The target was a restriction system protein containing an Mrr-like N-terminal domain: MADRSEFRVFVVEALRALGGSATVLDATKHVWQVHEADLRQSGDLFYTWQYDIRWAAQYLRNNGYLKPVNRDRNHPWELTNAGWEVDVRTLQAPTRGNGER

The starting design was an 80-residue minibinder: QDLAALRRYLRRLAPDDPRIQEGHIEEVMRTNGVPVDDPEARRYFRRAYRAFVAVAREVLANPGRSDPLDFLERFDAKLQ

The site was mostly helical. It included the target's aromatic Y47, Y51 and W55, acidic D44 and D52, and basic R4, R8, K29 and R54. Every structure and binding outcome here was estimated by computation, and none was measured. Each design was made from and compared with the parent, meaning the best design up to that point.

The first design was L6->F/Y9->V, in binder helix 1, where L6 lay against target Y47 and Y9 against target T48. This variant was predicted to bind more tightly than the parent, and both changes were kept. F6 stayed on target Y47, while V9 met target D44 and Y47. An aromatic ring and a compact neighbour may have fitted better around that tyrosine, although their contributions could not be separated.

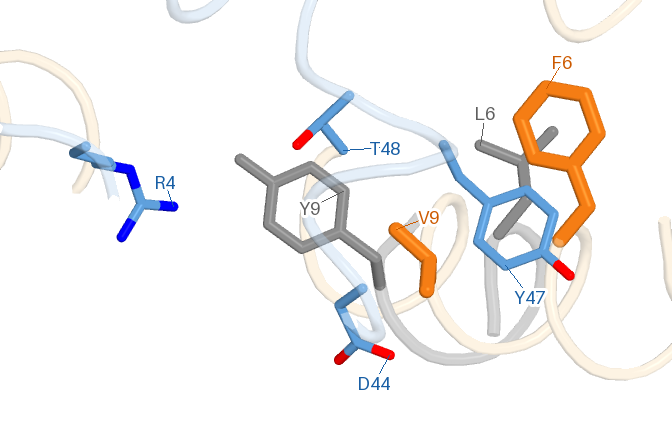
L6->F/Y9->V near target D44, Y47 and T48, with old side chains in gray, new ones in orange and target residues in blue. Here and below, any dashes link polar atoms that lie close in one sampled model; only those that persist from model to model count as bonds in the text.

A5->V enlarged a helix 1 alanine that also touched target Y47. The computed result was about level with the parent, which was retained. Valine touched the same tyrosine and nothing new, so its extra carbons apparently added little.

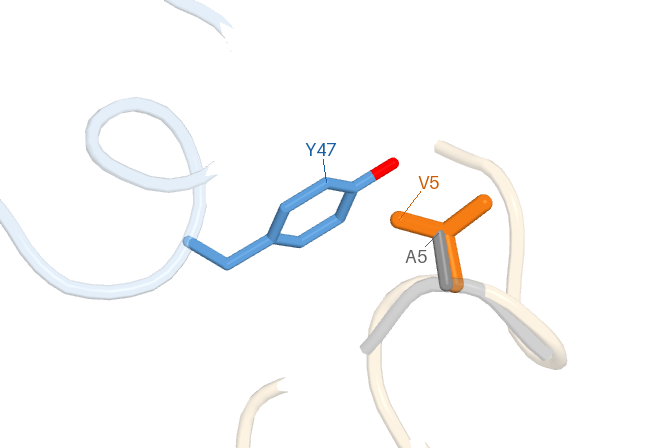
A5->V beside target Y47.

V28->R replaced a helix 2 valine resting on target W55. The modelled interaction gained a great deal of strength, and this design became the parent. R28 kept the tryptophan contact, formed a salt bridge with target D52 and lay against target R4 despite their like charges. Binder E27 also paired with that R4. Arginine's reach probably helped, since its long stem can cover a ring while its tip finds an acid.

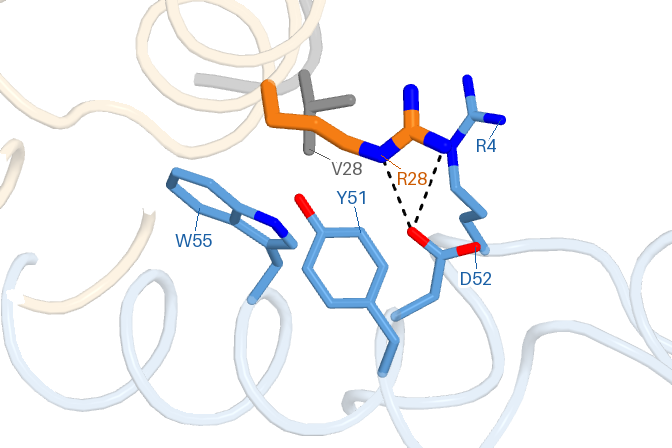
V28->R among target R4, Y51, D52 and W55.

R28->M/F75->V exchanged that arginine, with its contacts to target R4, D52 and W55, and a helix 4 phenylalanine lying on target Q50, Y51 and R54. The pair probably made little difference to predicted binding and was not kept. M28 retained only target W55, and V75 only target Q50. The salt bridge therefore looked dispensable in this combination, though the contacts did not explain why so many losses cost so little.

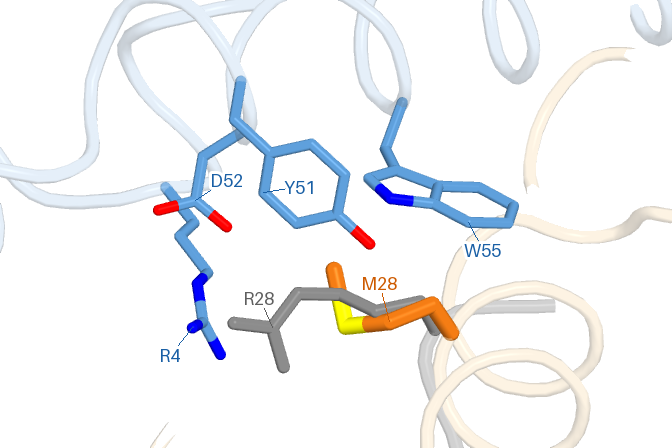
R28->M with target R4, D52 and W55.

R28->I/F75->W revisited the same residues, the arginine by target D52 and W55 and the phenylalanine by target Q50, Y51 and R54. This pair was expected to weaken the complex and was dropped. I28 touched target W55, and W75 met target Y51, R54 and W55. The binder shifted its position, and its M29 and N32 lost hold of W55. The bulky new tryptophan may have forced the move, but it was not tested alone.

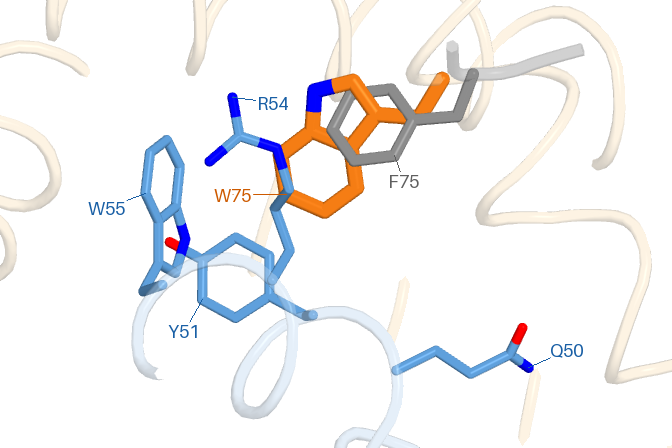
F75->W near target Q50, Y51, R54 and W55, with the old binder laid onto the new pose.

F45->R put a charge into helix 3, where phenylalanine had covered target R54, W55 and Q58. The variant was predicted to bind about as tightly as the parent, which stayed in place. R45 still touched W55 and Q58 and added a hydrogen bond to the latter, but it came close to target R61. Repulsion between the arginines may have offset the new bond.

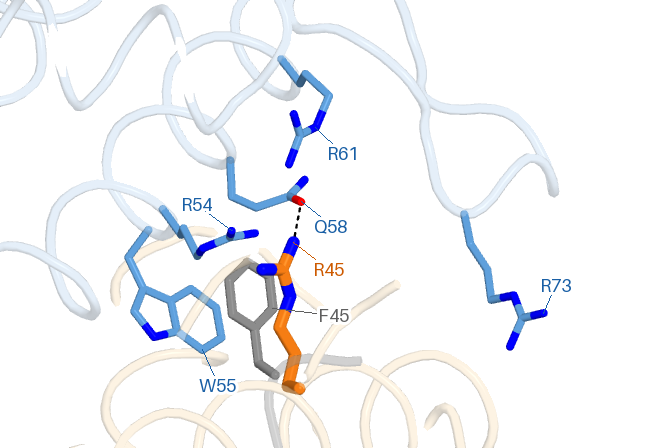
F45->R beside target R54, W55, Q58 and R61.

L72->T shortened a helix 4 leucine nestled among target T28, K29, W49 and Q50. The calculation showed no real difference from the parent, and the leucine stayed. T72 reached only Q50 but hydrogen-bonded to it, while binder D76 gained a salt bridge with target R54. These polar contacts plausibly made up for the lost packing.

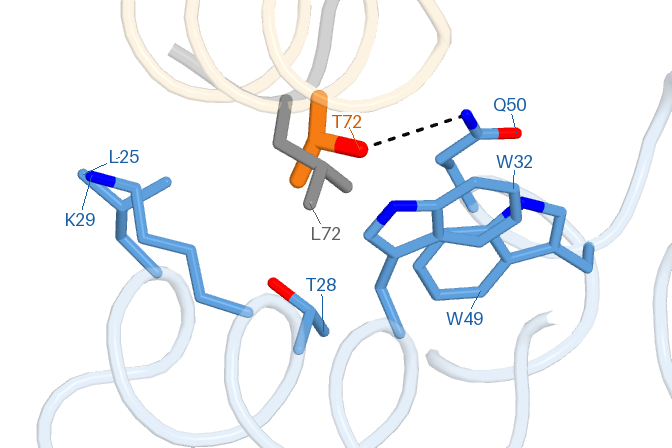
L72->T among target T28, K29, W49 and Q50.

N32->P/D76->L altered a helix 2 asparagine lying on target W55 and Y59 and a helix 4 aspartate touching target L25. The modelled interaction lost a great deal of strength, and neither change was kept. L76 stayed on L25, but P32 left W55 and only grazed Y59. Binder T31 also lost its backbone hydrogen bond to target R8. Proline lacks the amide hydrogen that helices use for bonding, so a disturbed helix 2 was a reasonable suspect, though the leucine could have contributed.

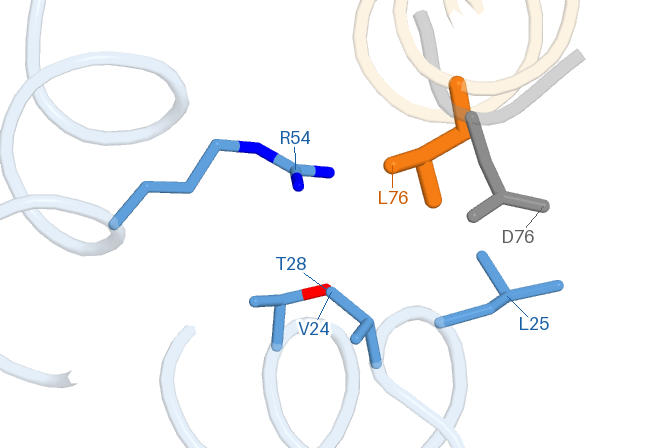
D76->L near target V24, L25, T28 and R54.

In T31->K/L72->F, the old helix 2 threonine made that backbone bond to target R8, and the leucine sat among target T28, K29, W49 and Q50. The pair was predicted to impair binding severely and was discarded. K31 hardly reached R8, and the salt bridge from binder E27 to target R4 disappeared. F72 traded target T28 for W32. Lysine may have been unwelcome near the target's arginines, or the rigid ring may have fitted poorly, or both.

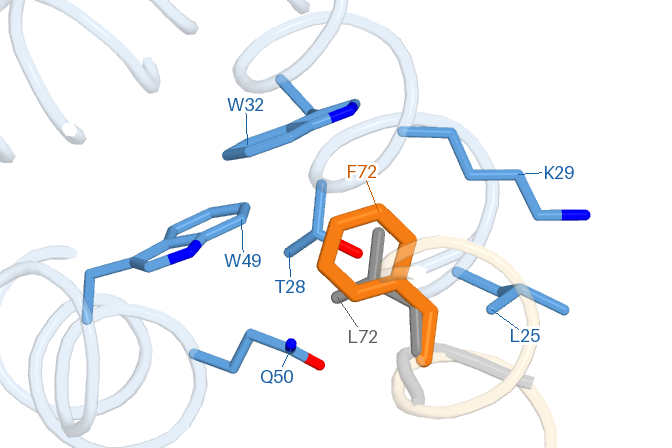
L72->F among target K29, W32, W49 and Q50.

F45->Q/F71->Q made two aromatic positions polar. F45 had touched target R54, W55 and Q58, and F71, in helix 4, target Q50. The changes were expected to leave the complex about as strong as before, so the parent stood. Binder Q45 kept target W55 and hydrogen-bonded to target Q58, while binder Q71 remained on target Q50. Neither ring seemed essential when glutamine could reach much the same surface.

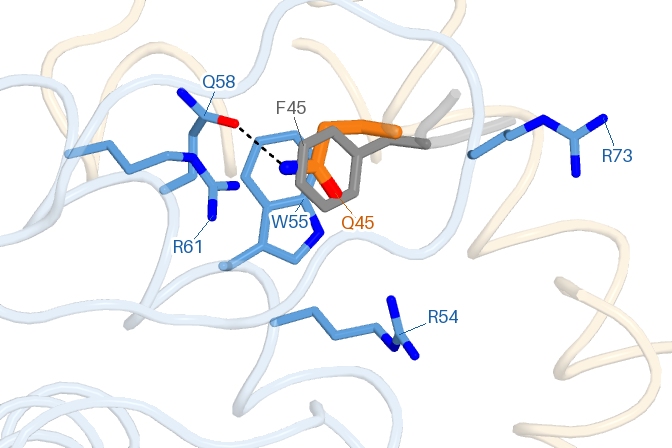
F45->Q with target R54, W55 and Q58.

F6->L/F45->Q restored the original leucine where F6 met target Y47, and again replaced the ring on target R54, W55 and Q58. This variant was computed to bind about as tightly as the parent and was not adopted. L6 held Y47, and Q45 touched W55 while hydrogen-bonding to target Q58 and the backbone of target R54. This suggested that position 6 could use either hydrophobic side chain.

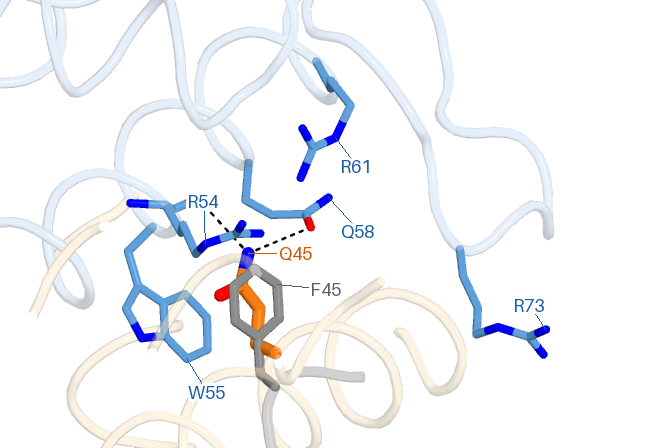
F45->Q near target R54, W55, Q58 and R61.

R28->I/M29->I changed two helix 2 neighbours that both lay on target W55, with R28 also contacting target R4 and D52. The prediction was essentially no change, and the parent remained. I28 held W55 and I29 merely brushed it, while binder V34 gained contacts with target W55 and Y59. That loop residue may have compensated, and once again a design held its level without the bridge to D52.

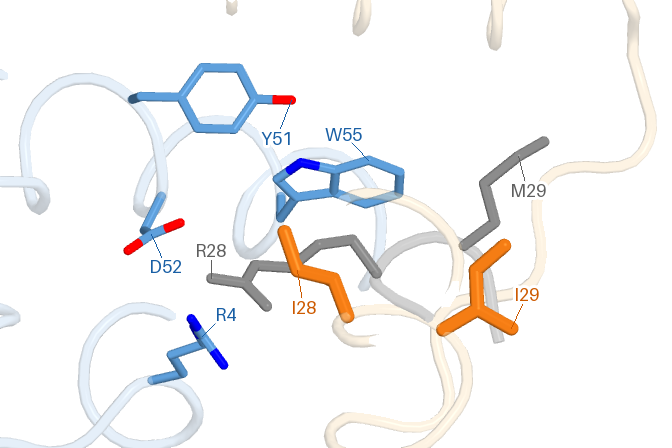
R28->I/M29->I beside target R4, Y51, D52 and W55.

A5->M put a longer side chain in place of the alanine on target Y47. The modelled interaction kept roughly the parent's strength, and alanine was retained. Like valine before it, methionine found only that tyrosine, which suggested that extra bulk had little to gain here.

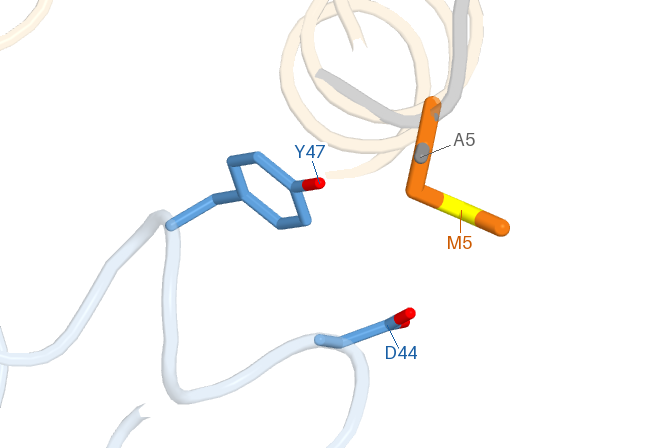
A5->M near target D44 and Y47.

T31->E/F45->M replaced the threonine whose backbone bonded to target R8 and the phenylalanine on target R54, W55 and Q58. The pair was predicted to improve binding and became the parent. E31 kept the backbone bond, touched target T95 and took over from binder E27 in a salt bridge with target R4. Binder N32 gained a hydrogen bond to target R8, and M45 stayed on R54 and W55. An acid plausibly suited this basic patch, though flexible methionine may also have helped.

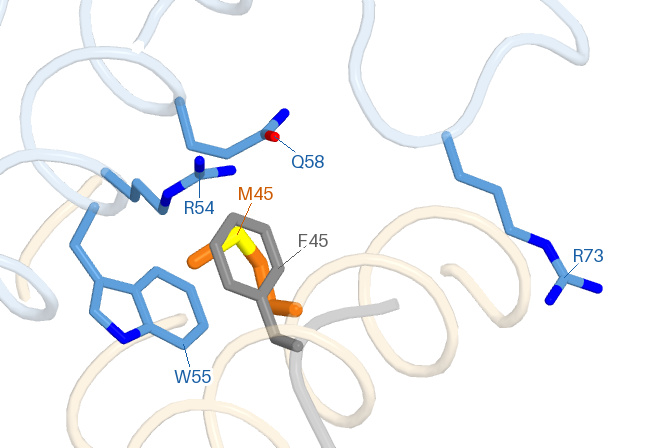
F45->M among target R54, W55, Q58 and R73.

A48->Y enlarged a helix 3 alanine that only skimmed target Y51 and R54. The change was expected to weaken the complex and was dropped. Y48 lay against R54, and binder M45 gained contact with target Q58, so the contacts alone did not explain the loss. The space may have been too tight for a ring.

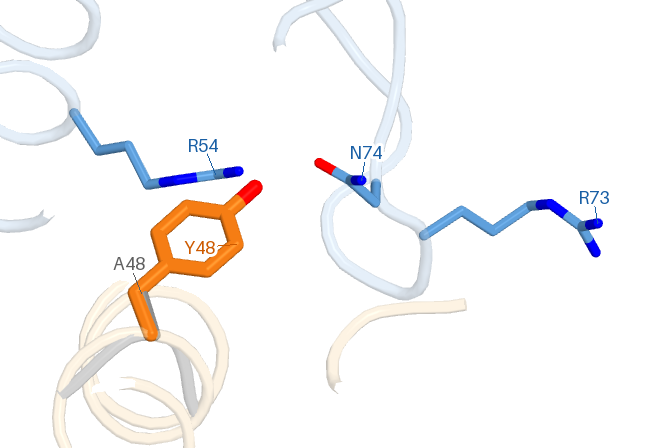
A48->Y beside target R54, R73 and N74.

V9->E/L69->E introduced acids where V9 touched target D44 and Y47 and where L69, in helix 4, touched target W32. The variant was predicted to bind about as tightly as the parent and was not kept. E9 added target T48 to its contacts but placed its charge near D44. E69 exchanged the tryptophan for a hydrogen bond to target Q33. The gains and penalties may have cancelled.

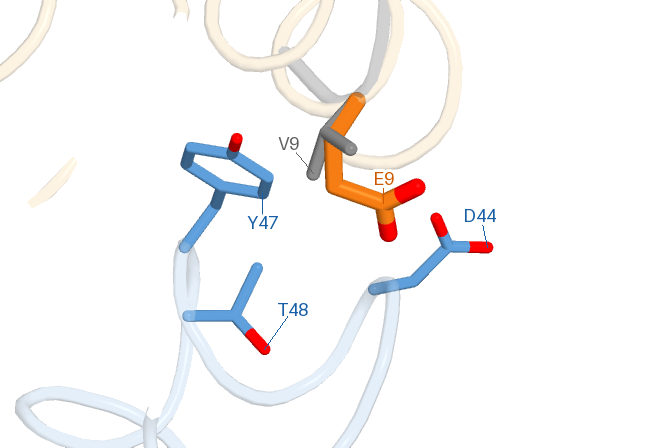
V9->E with target D44, Y47 and T48.

L69->W/D76->Y placed two large rings on helix 4. L69 had rested on target W32, while D76 touched target L25 and hydrogen-bonded to target N74. The computed outcome was about level with the parent, which was retained. W69 spread across target K29, W32 and Q33, and Y76 across target V24, L25 and N74, with a backbone hydrogen bond to N74. The wider contact brought no clear benefit, perhaps because the rings stayed partly exposed to water.

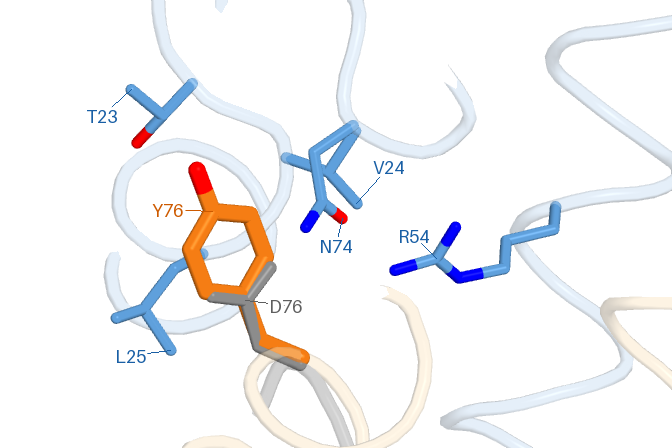
D76->Y near target V24, L25, R54 and N74.

The best design overall carried L6->F/Y9->V/V28->R/T31->E/F45->M. Its interface was modelled with confidence, and it was predicted to bind far better than the start. Its sequence was: QDLAAFRRVLRRLAPDDPRIQEGHIEERMRENGVPVDDPEARRYMRRAYRAFVAVAREVLANPGRSDPLDFLERFDAKLQ

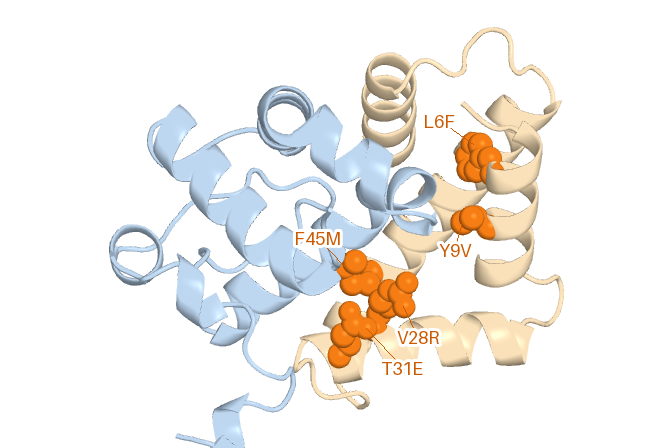
The whole final complex, with the target in pale blue, the binder in pale orange and side chains that differ from the start as orange spheres.

Taken together, the predictions favored a binder that covered the target's aromatic residues and met the nearby charges with opposite ones. Binder A5, F6 and V9 covered target Y47, and binder L13, H24, Y49, F52 and F75 surrounded target Y51. Binder I25, R28, M29, N32 and M45 enclosed target W55, while binder L72 sat by target W49 and Q50. Salt bridges joined binder R12, R28, E31 and E73 to target D44, D52, R4 and K29, respectively.

The clearest preference was for arginine over valine at binder position 28, although methionine and isoleucine held the same level alongside other changes. Phenylalanine at 6 with valine at 9 was favored as a pair, as was glutamate at 31 with methionine at 45. Position 45 accepted several side chains that all reached target W55, and position 72 accepted leucine or threonine. Extra bulk at 5, or at 69 and 76 together, brought no predicted gain. The predictions argued against tyrosine at 48 and against isoleucine at 28 combined with tryptophan at 75. They argued most strongly against proline at 32 with leucine at 76, and lysine at 31 with phenylalanine at 72.